The target is the uncharacterized 14.6 kDa protein in the sodA1 3' region of Leptolyngbya boryana.

Target sequence: MQTLAQMDILVVDDDPDTRDLLRFMLEDEGAIVTVAPNAKEALSLLERELPKLLVSDVAMPEMDGFELIGRVRELPKGETLPAIALTAYAREEDRQAALRSGFNDYLTKPVDPLELIRLVQQYCLAFPPDA

Starting minibinder: STVRITVRFEGDDPEQLRQAVEWLLTIARRLGLDVEVRVEGDTVTIEVRGLSPRQATALAAYVRIIARELGLEVRVEVRTD

Predicted structure:
Amino acid sequence: MQTLAQMDILVVDDDPDTRDLLRFMLEDEGAIVTVAPNAKEALSLLERELPKLLVSDVAMPEMDGFELIGRVRELPKGETLPAIALTAYAREEDRQAALRSGFNDYLTKPVDPLELIRLVQQYCLAFPPDA
Amino acid sequence: STVRITVRFEGDDPEQLRQAVEWLLTIARRLGLDVEVRVEGDTVTIEVRGLSPRQATALAAYVRIIARELGLEVRVEVRTD
């Protein structure tokens, strides 16, 4: 059953293994997945068209995920774009930092496949398509 | 055509080896893949069969991520059937 059929999702991570894994898992559920290897390319894509959901690594060279989400929240309709942070840090302070920066939720690395799908479904289905 | 992957995890922390095997088995079984596990001291060998090329790419990526996160040595061999 494809629970994410036709949902446009942008995945941003500088690790090619993570990009390959997340793309496969989300596409296996029917999503249309675009990947970006860094925040600069992600912003270029986001400025052209917003996805239904952004999934972004926090720890990226040059522009990190905190700066990326800050820029996204300044885009037209970007203030309400659902966004999930990927973080290696499980401390409460790190979780709160992601939420304060503008992400709606987070996943700890290494990504649990079942938690990924569950969380993505939650945000894609809870935020109906833009009118 | 189907692909098989042979994964060898090595490490001296049995809990990390167990965790790696558990995560790999979870995804392999979700995908309906044929799995065989052998344990020999500090080495665990897992063979997964029946993969499409896309599944093989994803599984290899997952295995490398697991090994890096858990501090395990890993060797991945991929063969077409």

Every structure and outcome here is a computed prediction; nothing is measured in an assay.

What do R64Y, I65Q and E69I do to the binder's second helix? R64 forms a salt bridge with target D17, I65 touches target D17, T18 and L21, and E69 meets target P110.

Result: The variant scores below the starting design, which remains the parent, the base for further swaps. It cannot be placed reliably on the target. Losing a charge pair and a nonpolar contact may both matter.

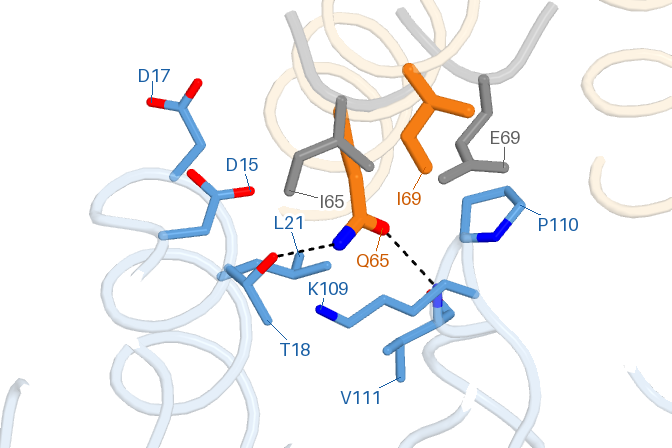
I65Q and E69I near target D17, L21 and P110, with old side chains gray, new ones orange and target residues blue. Dashes in these pictures mark polar contacts in a single prediction; a bond that most other predictions lack is treated as absent in the text.

What about R30I in the first helix with Q55F, T57R, A58F and R64K in the second? R30 pairs with target E29 and touches L114, Q55 and A58 meet target F24, T57 grazes target D20, and R64 pairs with target D17.

Result: Predicted affinity falls sharply, and no dependable binding arrangement emerges. The phenylalanines may crowd target F24, but no swap is isolated.

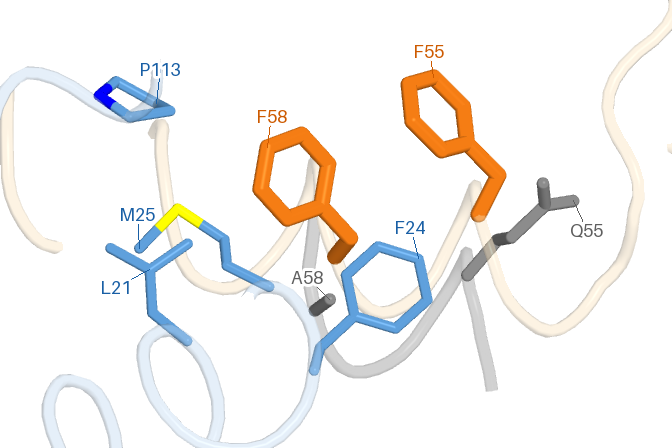
A58F and Q55F near target F24 and M25.

How do L24I, L59I and I65M fare? Neither helical leucine keeps contact with the target, while I65 rests on target D17, T18 and L21.

Result: The variant scores level with the parent and is dropped. M65 keeps target L21 and trades the others for P110 and V111, perhaps an even exchange.

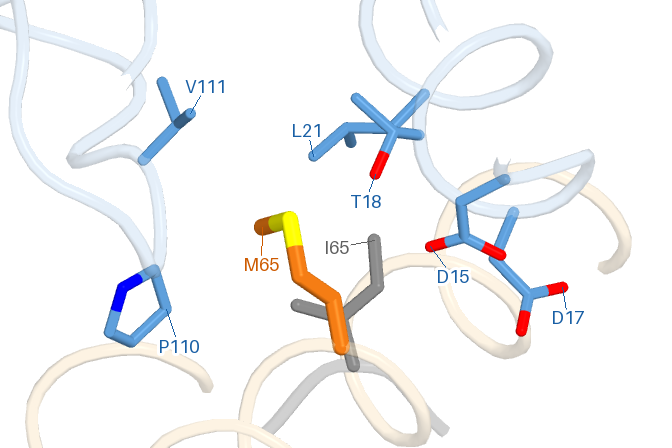
I65M beside target L21, P110 and V111.

What if L24I and L59I come with T26R, I65L and R79E? Of the old residues, only I65 steadily touches the target; T26 lies in the first helix and R79 in the fourth strand.

Result: This variant scores far above the parent and replaces it. R26 forms a salt bridge with target D112 and touches L114, though it nears the like-charged target R118. L65 meets target D17 and L21. The new charge pair is a plausible contributor, but the gain belongs to the whole set.

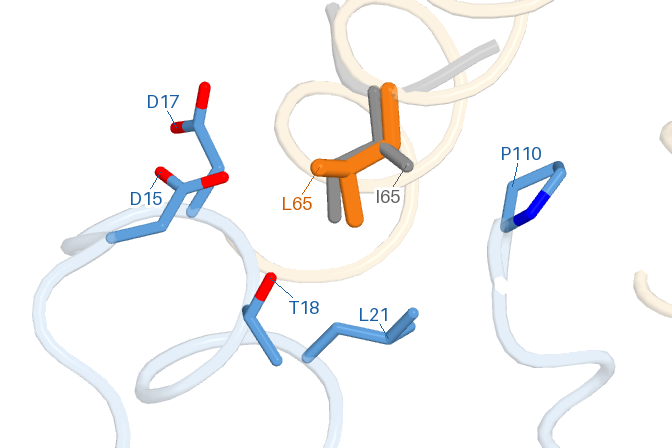
I65L beside target D17, T18 and L21.

What follows from Q55E, L65I and E69Y in the second helix? Q55 touches target F24, L65 target D17 and L21, and E69 target K109 and P110.

Result: The variant is probably inferior by the score, so the parent stays. E55 loses touch with the target, I65 meets target D20 and L21, and Y69 reaches target T18, L21 and P110 while hydrogen bonding to the V111 backbone. A negative charge at 55 may suit this acidic surface poorly.

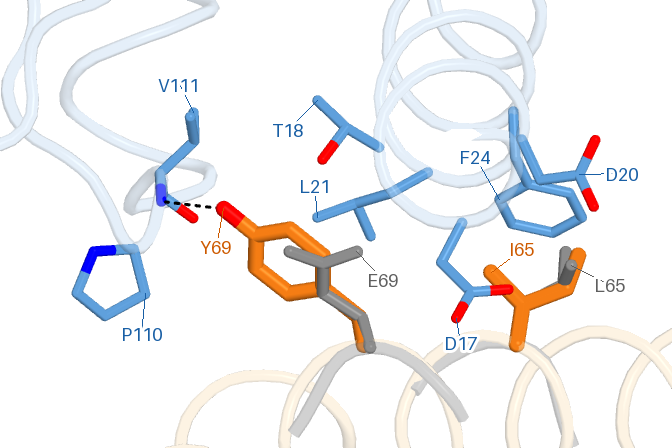
L65I and E69Y near target L21, P110 and V111, with the old binder laid onto the new pose.

And if L65I and E69Y come with T57K instead? In the parent, T57 lies against target D20.

Result: Predicted affinity rises, making this the new parent. K57 only brushes target D20, I65 covers target D17, T18 and L21, and Y69 rests on target P110. The contrast with the previous variant suggests that keeping Q55, adding positive charge at 57, or both, matter.

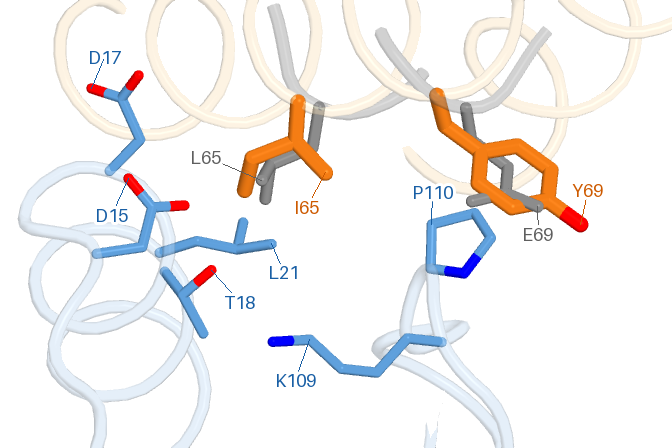
L65I and E69Y near target D17, L21 and P110.

What does L31Y do in the first helix, where the leucine touches target F24?

Result: The swap is predicted to weaken binding and is dropped. Y31 reaches target M25 and D28 as well as F24, so more contact is not automatically better. The larger, more polar side chain may fit less comfortably.

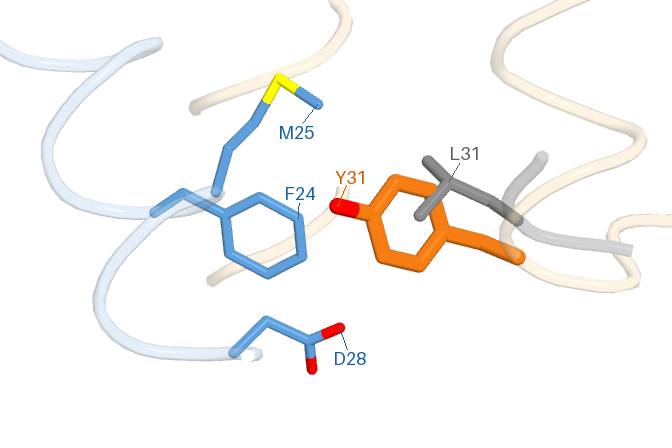
L31Y beside target F24, M25 and D28.

How about E22A in the first helix and T80E in the fourth strand, where neither old residue has a lasting target contact?

Result: Predicted affinity is about unchanged, and the parent stays. Both new residues remain off the interface, which probably explains it.

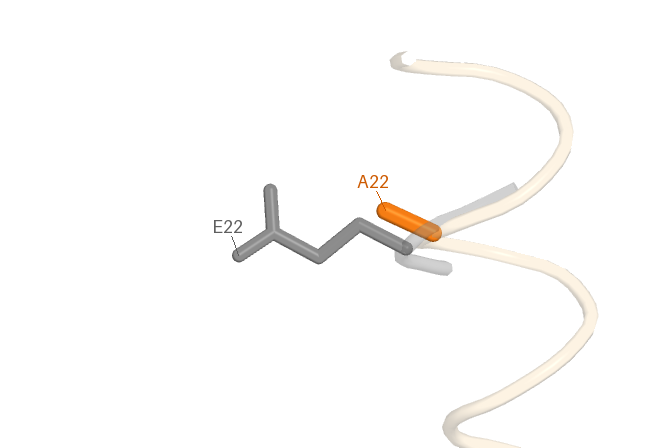
E22A, with no target residue close enough to draw.

What happens with W23Y, R30F and R54F? In the first helix, W23 touches target P110, and R30 pairs with target E29 and touches L114. In the second, R54 lies on target F24 and pairs with E27.

Result: The set is predicted to destabilize the complex and is not kept. Y23 retains target P110, F30 retains target L114, and F54 meets target F24 and D28. Both salt bridges vanish, and binder L31, Q55 and A58 lose target F24; these losses may explain the drop.

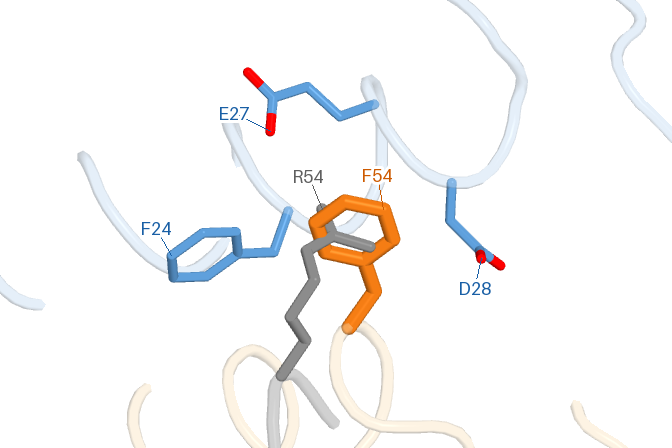
R54F beside target F24, E27 and D28.

Does Q19A matter? This first-helix glutamine has no regular partner on the target.

Result: The variant scores about the same as the parent and is set aside. The alanine finds no partner either, consistent with a position outside the interface.

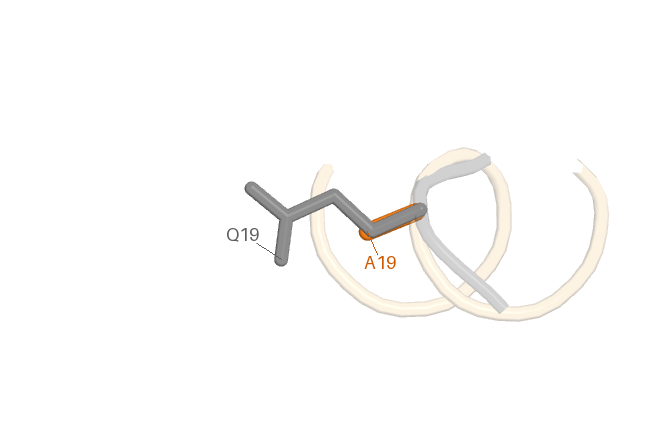
Q19A, with no target residue in drawing range.

What do D34E in a loop, R38T in the second strand and T45K in the third do? None of the old residues holds a target contact.

Result: The variant scores slightly above the parent and takes its place. The new residues also stay clear of the target, so contacts do not explain the gain.

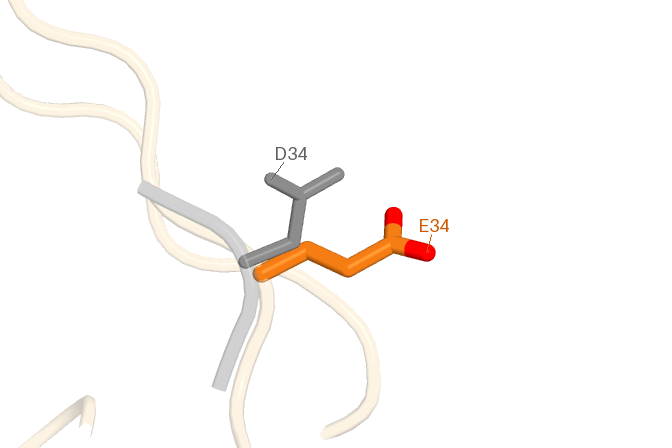
D34E, with no target residue near enough to show.

How does R30Y fare, given that the arginine pairs with target E29 and touches L114?

Result: It is predicted to strengthen binding slightly and is carried forward. Y30 hydrogen bonds to target E29 and lies against P113, L114 and I117. Among other shifts, binder Y62 gains a hydrogen bond to the target V111 backbone. Tyrosine may suit this spot by covering nonpolar surface while keeping a polar link that the earlier phenylalanine cannot offer.

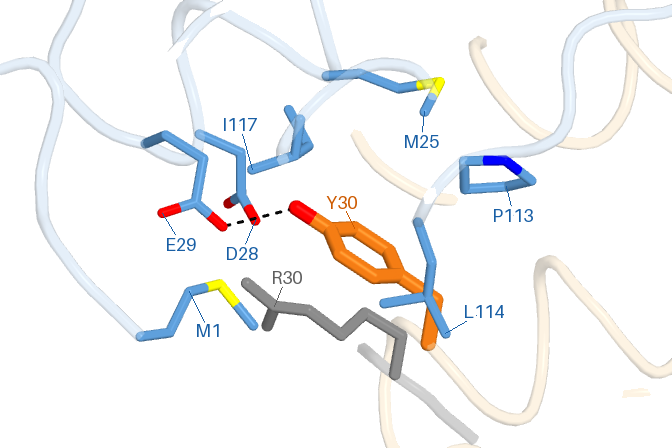
R30Y among target E29, P113, L114 and I117.

What about A61S in the second helix, where the alanine touches target D17?

Result: Predicted affinity holds steady, and the parent stays. Serine keeps the same contact, probably because it is similarly small.

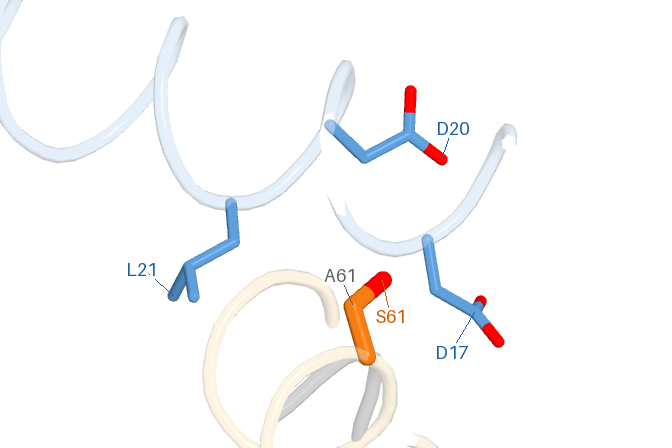
A61S near target D17, D20 and L21.

What do Y62W and Y69F do in the second helix? Y62 touches target L21 and hydrogen bonds to the V111 backbone, while Y69 rests on target P110.

Result: The variant is far inferior by the score and is dropped. W62 meets target L21, P110 and V111 without the hydrogen bond, and F69 keeps target P110. Binder W23 loses target D112, and Y30 loses target L114, suggesting that the bulkier ring disturbs its neighbors.

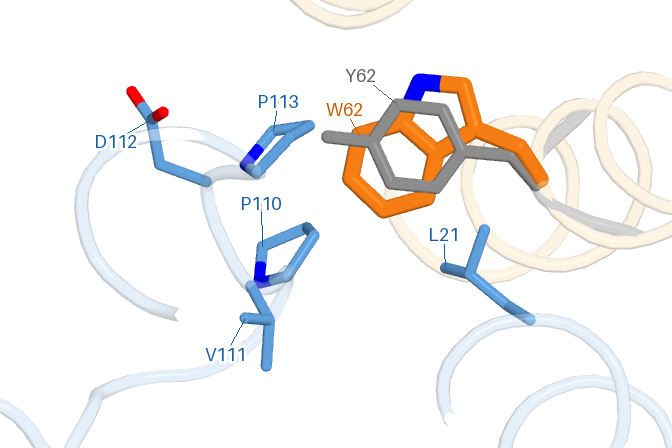
Y62W beside target L21, P110 and V111.

How does V48I fare in the third strand, where the valine makes no sustained target contact?

Result: It scores on a par with the parent and is not kept. Contacts shift around target M25 and P113, but I48 stays off the interface, where an extra carbon seems tolerated.

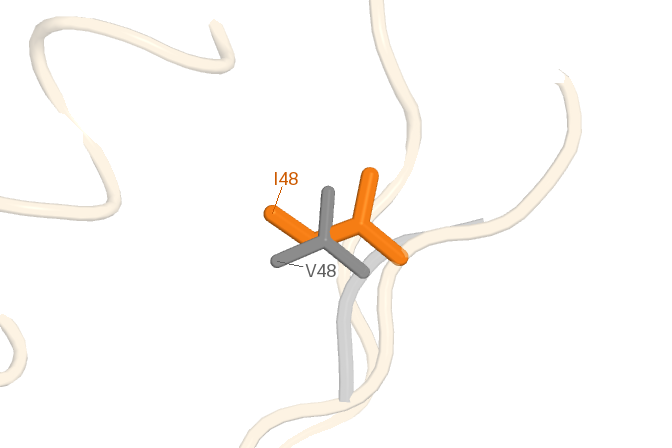
V48I, with no target residue close enough to appear.

What if Y62W comes with V7I? V7, in the first strand, lies off the interface, while Y62 engages target L21 and V111.

Result: Predicted affinity falls steeply, and the parent stays. W62 touches target L21, V111 and P113 but lacks the hydrogen bond, and I7 gains no contact. Binder I27 and Y30 lose target P113, and Y30 also loses I117. As the swap shared with the earlier large drop, Y62W is the likely cause.

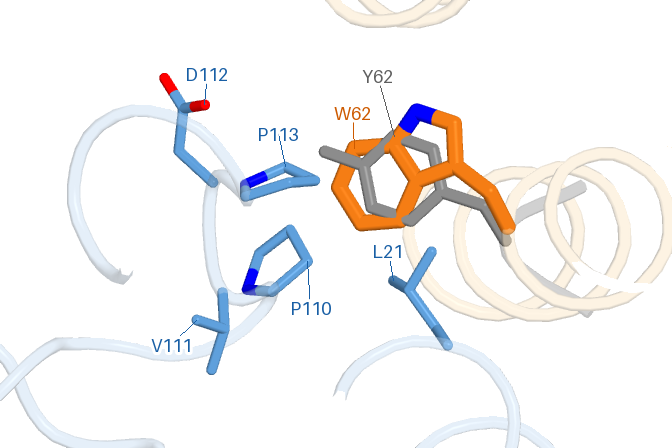
Y62W near target L21, V111 and P113.

And if Y62W comes with W23L? In the parent, W23 touches target P110 and D112, on either side of the V111 that Y62 bonds to.

Result: The variant scores about level with the parent, which is retained. L23 leaves the interface, and W62 spreads over target L21 and P110 through P113. Shrinking residue 23 may make room for W62, so the earlier drops may reflect crowding more than the missing hydrogen bond alone.

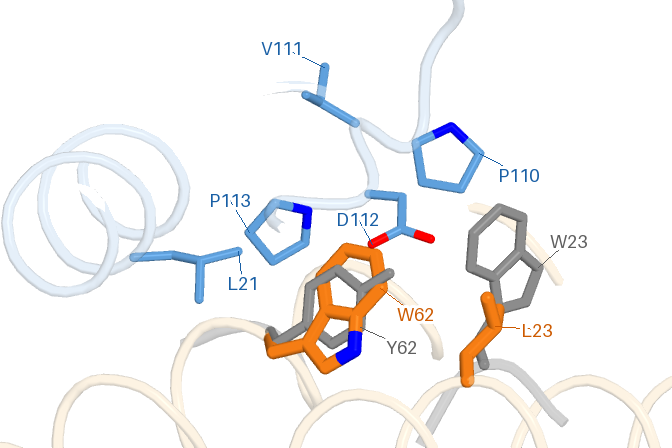
Y62W and W23L near target L21, P110, D112 and P113.

The best design overall is the parent established by R30Y, which scores far above the start and has a confidently predicted interface. It carries L24I, T26R, R30Y, D34E, R38T, T45K, T57K, L59I, E69Y and R79E.

Final sequence: STVRITVRFEGDDPEQLRQAVEWILRIARYLGLEVEVTVEGDTVKIEVRGLSPRQAKAIAAYVRIIARYLGLEVRVEVETD

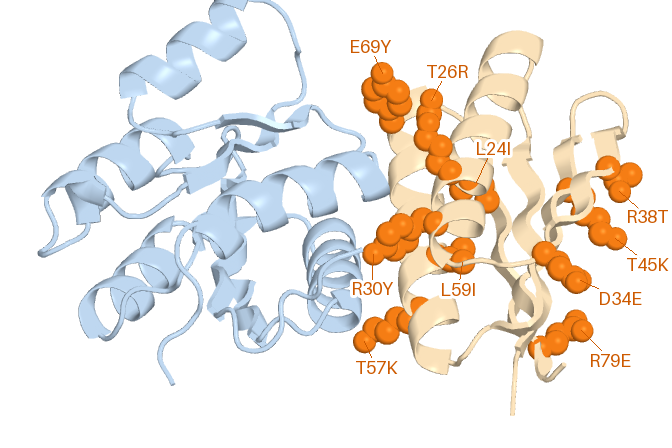
The whole final complex, with the target pale blue, the binder pale orange and side chains that differ from the start as orange spheres.

The predictions favor two binder helices that cover the target's nonpolar patches and meet its acidic residues with arginines: R26 at target D112, R54 at target E27, R64 at target D17, and R68 at target D15 and D17. They favor tyrosines that combine ring contact with a hydrogen bond, Y30 at target E29 and P113, and Y62 at target L21 and V111. Isoleucine or leucine at 65 suits target L21, and a small residue at 61 fits against target D17. Binder W23, I66 and Y69 supply large, mostly nonpolar side chains around target P110, while L31, Q55 and A58 surround target F24.

The predictions argue against tyrosine at 31, and against tryptophan at 62 while W23 remains. More tentatively, since those swaps come in groups, they disfavor bulky rings or added negative charge around target F24, glutamine at 65, and trading salt bridges for purely nonpolar side chains.